Mutations in a minibinder designed against an alphaproteobacterial acyltransferase

The starting design was an 85-residue helical minibinder that lay with its second and third helices against an acyltransferase from Alphaproteobacteria, or possibly one domain of that enzyme. Nothing was measured in the laboratory: all structures were computed, and each effect was called from a prediction of the interface.

Target sequence: MLNEFVHIWGGGGVEIGTDTLIAAHVVITSVTHDVNGLSENRLYRDTIIRQPVLIGSNVWVGSNAVILPGVTIGDGSVIAAGAVVTRDVAPRTLVAGVPARFVRTLGASRTLPSDTCSCR

Starting binder sequence: SVYRLIARTFNRMVDIALKDLPEKHIPLFRKHANRVQSLDLTANEVLSMAADLMGVYFGKISKKSQRRIERNMRRLRRLVAIANQ

Structure prediction before any mutation:
Amino acid sequence: MLNEFVHIWGGGGVEIGTDTLIAAHVVITSVTHDVNGLSENRLYRDTIIRQPVLIGSNVWVGSNAVILPGVTIGDGSVIAAGAVVTRDVAPRTLVAGVPARFVRTLGASRTLPSDTCSCR
Amino acid sequence: SVYRLIARTFNRMVDIALKDLPEKHIPLFRKHANRVQSLDLTANEVLSMAADLMGVYFGKISKKSQRRIERNMRRLRRLVAIANQ
Repeated sequence: MLNEFVHIWGGGGVEIGTDTLIAAHVVITSVTHDVNGLSENRLYRDTIIRQPVLIGSNVWVGSNAVILPGVTIGDGSVIAAGAVVTRDVAPRTLVAGVPARFVRTLGASRTLPSDTCSCR
Repeated sequence: SVYRLIARTFNRMVDIALKDLPEKHIPLFRKHANRVQSLDLTANEVLSMAADLMGVYFGKISKKSQRRIERNMRRLRRLVAIANQ
């Protein structure tokens, strides 16, 4: 599910798995520039690096998050709002911050139907 | 406890949205709402994720439901502020 104001610069490829939630104002890019190749005689477009972004299934990407080229996000992970993801994220992992860092491993989600609870 | 009130307020927003969302959006909304309800989250994490989830679906529900969710989001912010004291 892609929300309004999600920006994908997918020239290096972007894959998003099933049931993944992408919140508002997320930027996903699979392209960048090789600053080591910059010189007086090189055009900026000639330094483009393409590295695919692979986002798994059942991932939660919080609002205003940025996903950089070459990142793989494992299934079931949560990218906190405003995080800048510069490195791979293991499955079922919460990451947060700029740059994003490990917060904790997430437990299994419950899938109980809404009408099964005896607490009603 | 204030944490029980936080959960109750989130659950109320979930109920409001579920009654008004088009059928095509319900399975995914329910799946991620359940994650907020079932994960061991801090008060700040519940608030942040509630804002994300409701924000994704905000334009898919009526203005009446939008206003009700906004009121509950304000209540949630107040409760989380109390939890942080």

The binder covered a surface made mostly of loops. Its H32, V36, M49, D52 and L53 gathered around target W60, and D52 also hydrogen-bonded to target W60 and S63. On helix 2, binder K31 formed a salt bridge with target D19, and R35 hydrogen-bonded to the target backbone at N58 and G76. On helix 3, binder E45 paired with R104 on a target strand. Each variant was built on the running best, initially this design, and compared with it.

Given E45L and G55L together, both in helix 3, the binder was predicted to bind far worse. L45 rested on target L94 in place of the salt bridge to R104. G55 had only grazed target N3, whereas L55 pressed on target A24. The pose shifted, and binder D52 lost its hydrogen bond to target W60. The missing charge and the added bulk were both plausible causes, and this variant could not separate them.

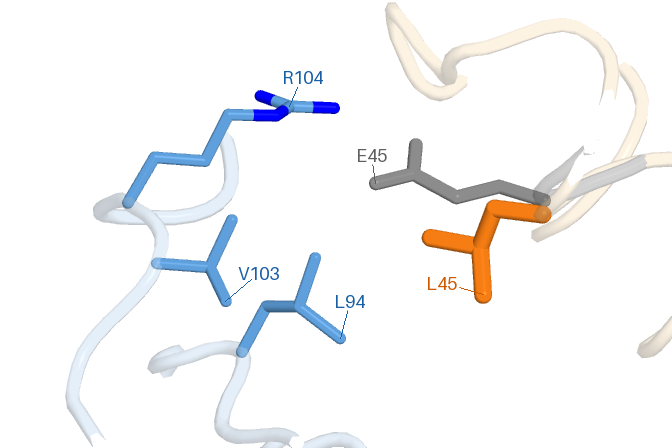
E45L near target L94, V103 and R104, with the old side chain gray, the new one orange and target residues blue. These views use one predicted model apiece and draw its polar contacts as dashes; some don't hold up in repeat predictions, and the text doesn't count them.

The M49W variant was predicted to lose much of its affinity. Tryptophan in this helix 3 position touched target W60 and V78, as methionine had, but binder D52 lost its hydrogen bond to target W60 and binder L39 left target L106. A large, rigid ring probably could not fit where the flexible methionine lay without disturbing its neighbors.

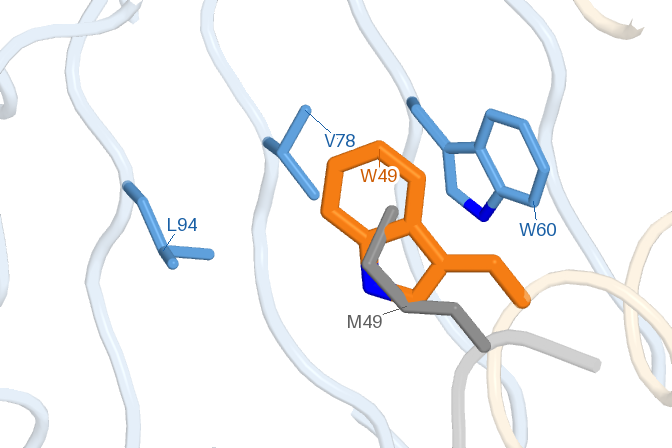
M49W with target W60, V78 and L94.

V56A, further along helix 3, left the modelled interaction about as strong as before. Valine had packed against target L21 and A23, while alanine only brushed target M1. The pose shifted, binder H32 lost its contacts with target D19 and W60, and binder L39 left target L106. The contacts did not explain why these losses cost so little, and valine was retained.

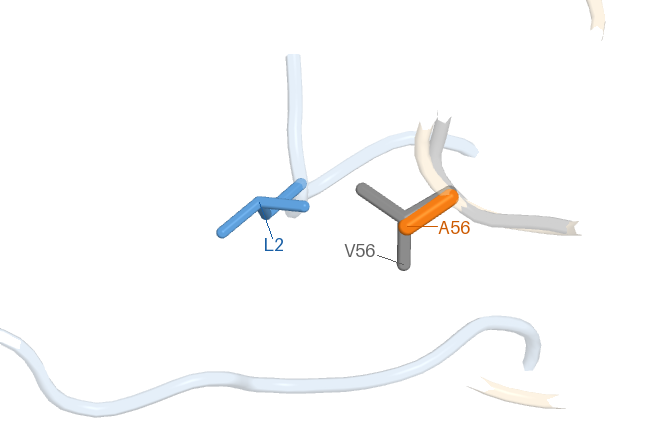
V56A near target L2, with the old binder laid onto the new pose.

For the variant carrying L28H in helix 2 and S48Y in helix 3, the computed result was a large loss of binding. H28 kept the leucine's contacts with target M1 and D19 and also reached L21. S48 had lightly touched target A81, but Y48 found no steady partner. A polar ring may have suited position 28 poorly, or tyrosine may have been awkward at 48; neither was isolated.

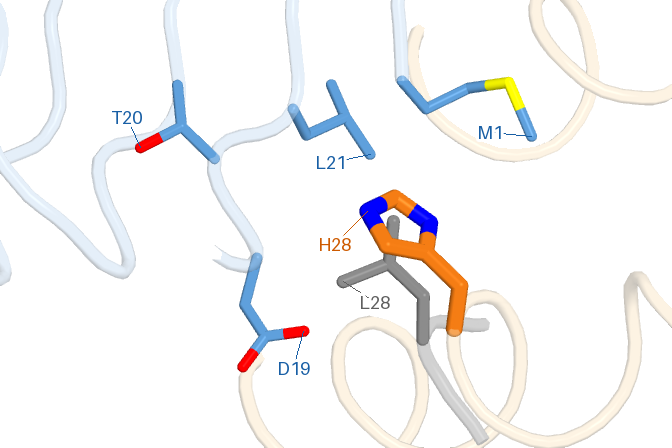
L28H with target M1, D19, T20 and L21.

Pairing D52N with G55A in helix 3 had a strongly unfavorable predicted effect on complex formation. The variant could not be placed on the target with confidence, so its contacts were unknown. D52 had packed against target A23, W60 and G62 and hydrogen-bonded to W60 and to both the side chain and backbone of S63. Asparagine removes the charge and replaces an accepting oxygen with a donor, which could have broken this network, although the methyl group added at 55 could also have contributed.

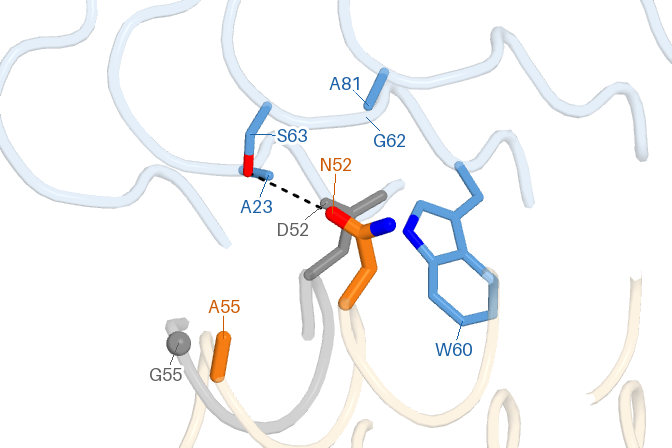
D52N and G55A with target A23, W60, G62, S63 and A81.

Judged against the running best, H32Q in helix 2 conferred improved predicted binding. Glutamine preserved the histidine's hydrogen bond to the backbone of target D19 and its packing on L21 and W60, and it added a hydrogen bond to target N58. Binder R35 also settled against target N58 and G76. A flexible amide, able to donate and accept at once, seemed to fit these polar loops better than a ring. This variant became the running best.

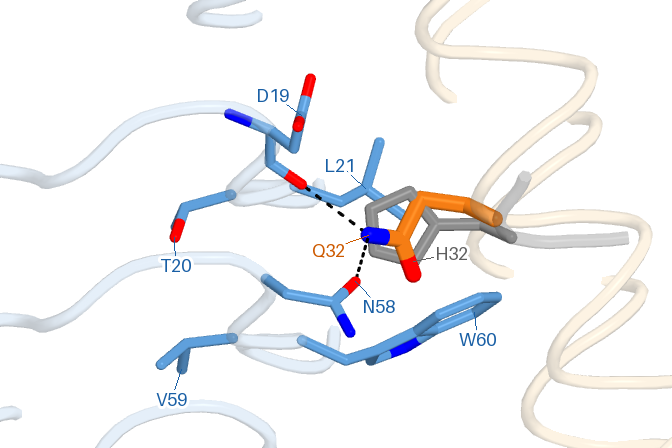
H32Q with target D19, T20, L21, N58, V59 and W60.

With A7I in helix 1 and V36I in helix 2, the binder was expected to bind about as well as before. Position 7 had no steady contact with the target in either form, and I36 lay against target W60 as valine had. The extra carbon at 36 apparently fitted without finding a new partner. The pair was not adopted.

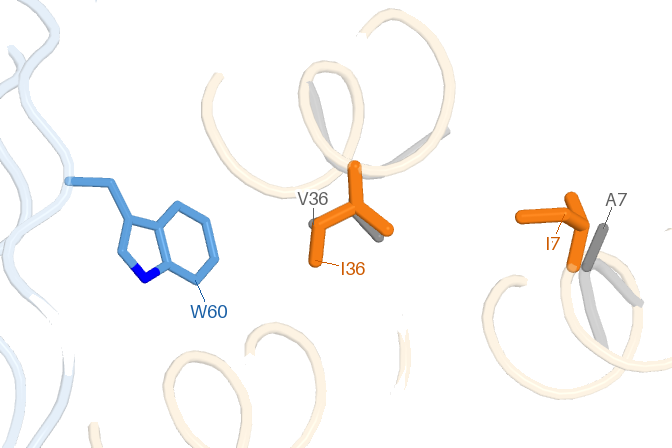
V36I and A7I, with target W60.

The variant combining A7I and N11D, both in helix 1, was predicted to gain affinity. Neither position contacted the target steadily before or after, so the contacts did not account for the gain. An indirect effect on the binder's fold or charge was possible. A7I had brought no gain alongside V36I, which hinted at a role for N11D, but neither was tested alone. Both were carried forward with H32Q as the running best.

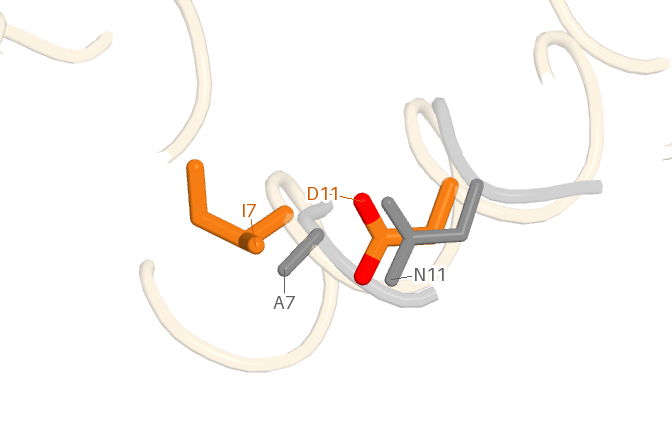
A7I and N11D, with no target residue close enough to be drawn.

I82L in helix 4 left the computed strength of the interaction essentially unchanged. Neither residue made steady contact with the target, and exchanging two hydrophobic side chains of equal size away from the interface was a mild change. It was not kept.

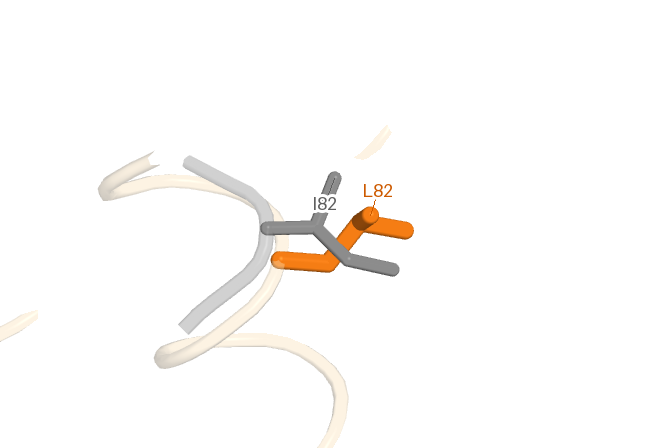
I82L, with no target residue in drawing range.

For L5M in helix 1, the prediction was parity with the running best. This position also lay off the interface in both forms, and methionine presumably served much as leucine had within the binder. Leucine stayed.

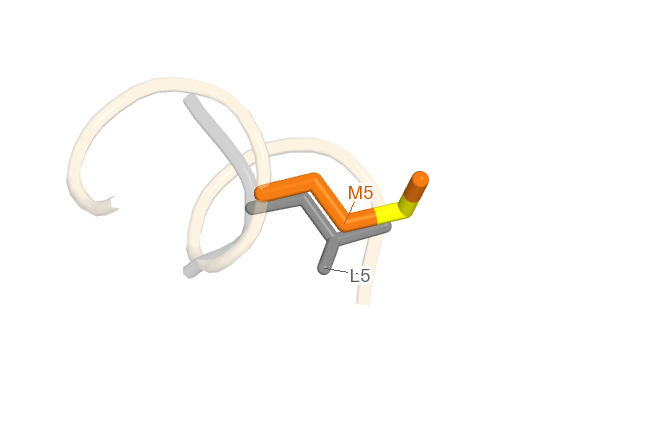
L5M, with no target residue near enough to show.

E45L, now made alone, had a large adverse effect on predicted binding. Leucine again touched target L94 and gave up the salt bridge to R104. Binder K31 gained contact with target N58, while binder R35 no longer packed on target G76. A modest hydrophobic contact appeared to be a poor substitute for an acid facing the arginine. This mutation could therefore have sufficed for the earlier loss with G55L, leaving the effect of G55L itself unknown.

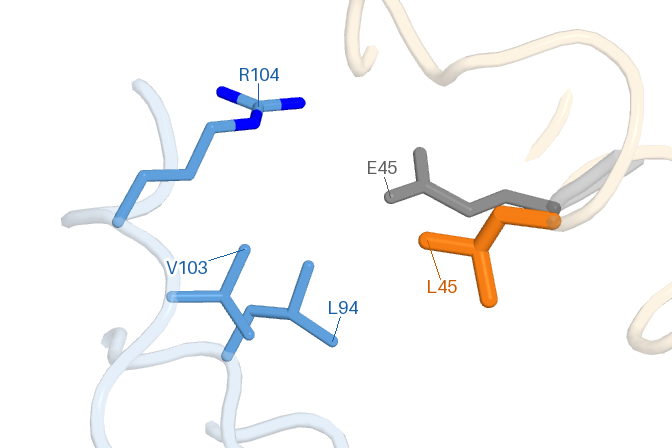
E45L with target L94, V103 and R104.

Relative to the running best, Q37R conferred no appreciable change in modelled binding. Although it followed V36 in helix 2, position 37 had no steady target contact as glutamine or arginine, so the added charge had no evident partner there. It was not adopted.

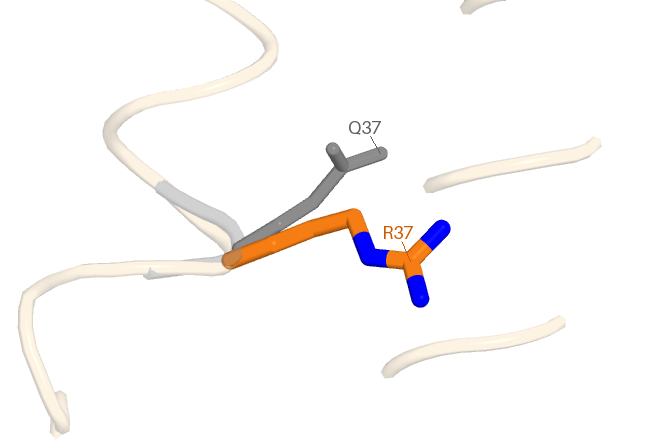
Q37R, with no target residue close enough to be drawn.

Given both D40V and E45L, the binder was expected to bind far worse, and no reliable placement on the target emerged. In the running best, D40 in the loop between helices 2 and 3 just touched target R104, and E45 formed the salt bridge to it. The variant thus removed both acids near that arginine. Because E45L alone was already very costly, the share due to D40V was uncertain.

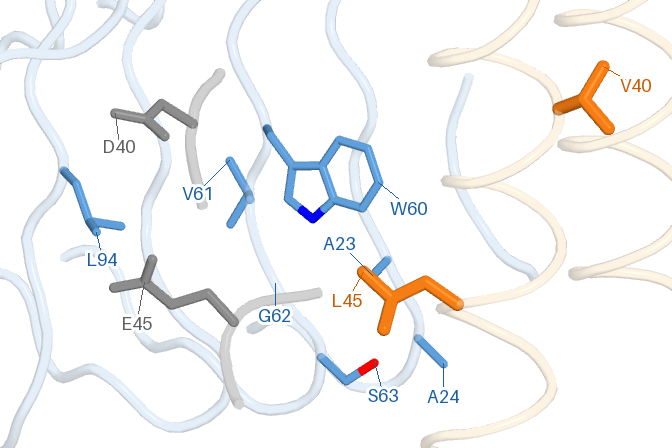
E45L and D40V, with the variant laid onto the earlier design's pose and target A23, A24, W60, V61, G62, S63 and L94 drawn.

The variant with H25Y and I26K in helix 2 was predicted to keep roughly the affinity of the running best. H25 had rested on target M1, but neither Y25 nor either residue at 26 held a steady contact. Binder Q32 lost its hydrogen bond to target N58 and its packing on W60, and binder L39 left target L106. The contacts did not explain this tolerance, which cautioned against crediting the benefit of H32Q wholly to its new hydrogen bond. Neither mutation was kept.

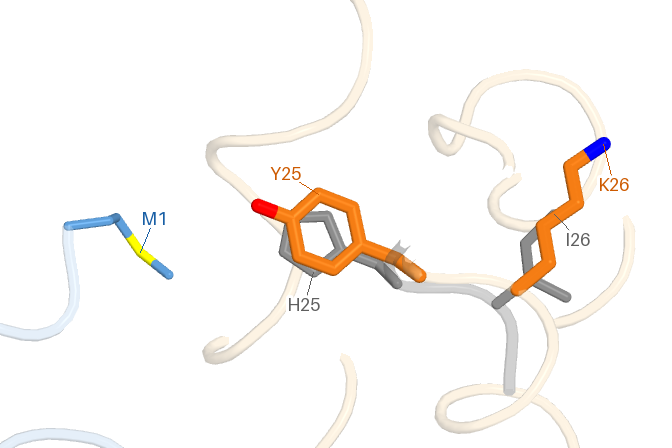
H25Y and I26K, with target M1.

I26K combined with I82L left the predicted interaction much as it was. Neither the helix 2 position nor the helix 4 position engaged the target before or after, consistent with the earlier variants containing each mutation. The running best stood.

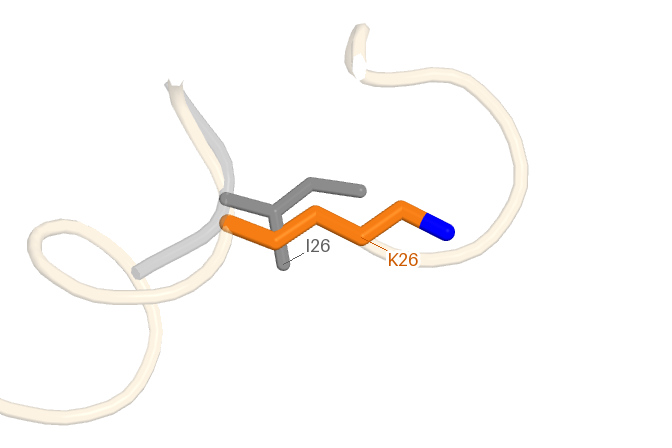
I26K, with no target residue in drawing range.

For L28Y in helix 2, the computed result was a large loss relative to the running best. Tyrosine kept the contacts with target M1 and D19, added L21, and hydrogen-bonded to the target backbone at T20 and L21. However, binder Q32 lost its hydrogen bond to target N58, and binder R35 lost both its hydrogen bond and its packing at target G76. The ring seemed to win local contacts at the expense of those further along the helix. The earlier variant containing L28H also fitted a preference for leucine over rings here.

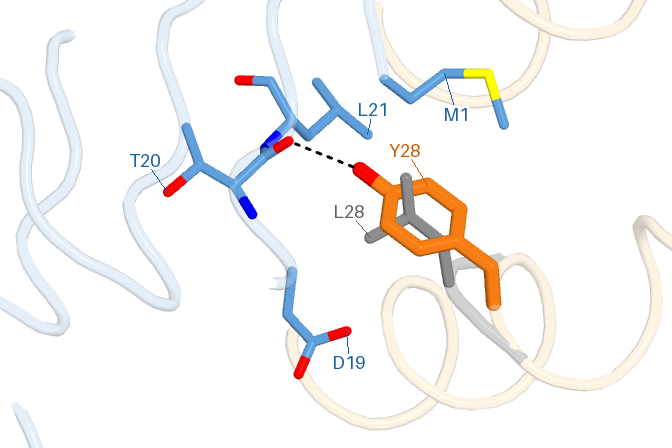
L28Y with target M1, D19, T20 and L21.

K60R, in the binder loop after helix 3, made no real difference to predicted complex formation. Arginine lay against target M1 as lysine had, and either long, basic side chain appeared adequate for this contact. Lysine was retained.

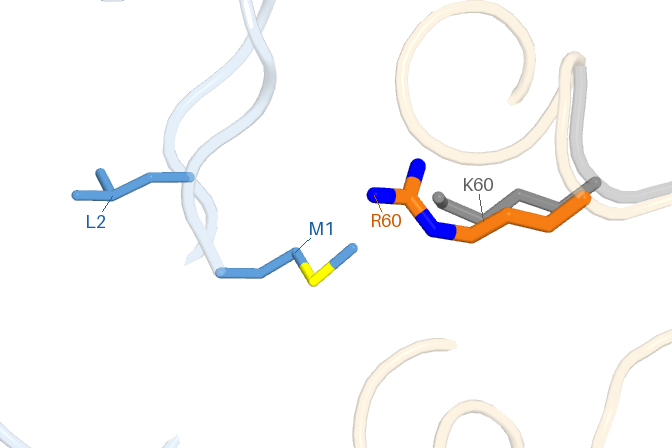
K60R with target M1 and L2.

Judged against the running best, K31R in helix 2 with E45Q in helix 3 conferred greatly diminished predicted binding. R31 maintained the salt bridge to target D19 and added a hydrogen bond to N58, and the backbone of binder L39 gained one to target R104. Q45, however, only skimmed target L94, V103 and R104. Since glutamine is close to glutamate in shape but uncharged, the lost salt bridge was the likelier cause, in agreement with E45L, though K31R was not tested separately.

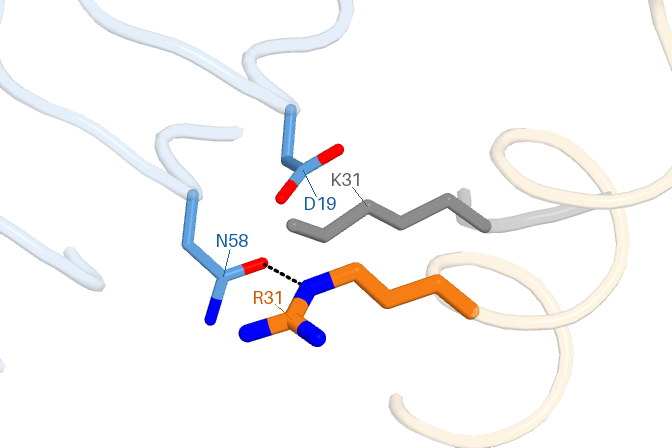
K31R with target D19 and N58.

The best design overall carried A7I, N11D and H32Q. It was predicted to bind far better than the starting design, and its interface was modelled with confidence.

Final binder sequence: SVYRLIIRTFDRMVDIALKDLPEKHIPLFRKQANRVQSLDLTANEVLSMAADLMGVYFGKISKKSQRRIERNMRRLRRLVAIANQ

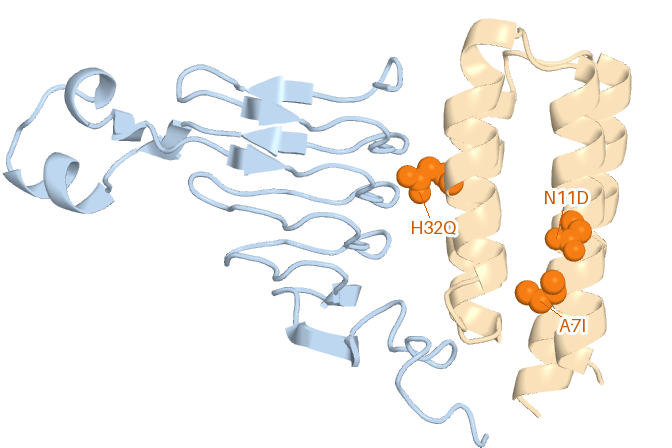
The whole final complex, with the target pale blue, the binder pale orange and side chains that differ from the start as orange spheres.

The predictions favored a binder that surrounded target W60 with moderately sized hydrophobic side chains, here V36, M49 and L53, and placed polar groups around that patch. The clearest need was an acid at binder position 45 facing target R104, as every variant without it fared far worse. Aspartate at 52, bonded to target W60 and S63, also appeared worth preserving, although it was changed only together with G55. On helix 2, the predictions favored leucine at 28 and glutamine over histidine at 32, between target D19 and N58. The best design also kept a basic residue at 31 opposite target D19, and the arginine at 35 bonded to the target backbone.

The changes to avoid, by the same predictions, were neutralizing position 45 and introducing large rings at 28 or 49, even where a ring added contacts of its own. Enlarging 48 or 55 remained suspect but was never isolated. The substitutions tried at 5, 25, 26, 36, 37, 56, 60 and 82 appeared to be tolerated, and I7 with D11 was favored for reasons that the interface did not reveal.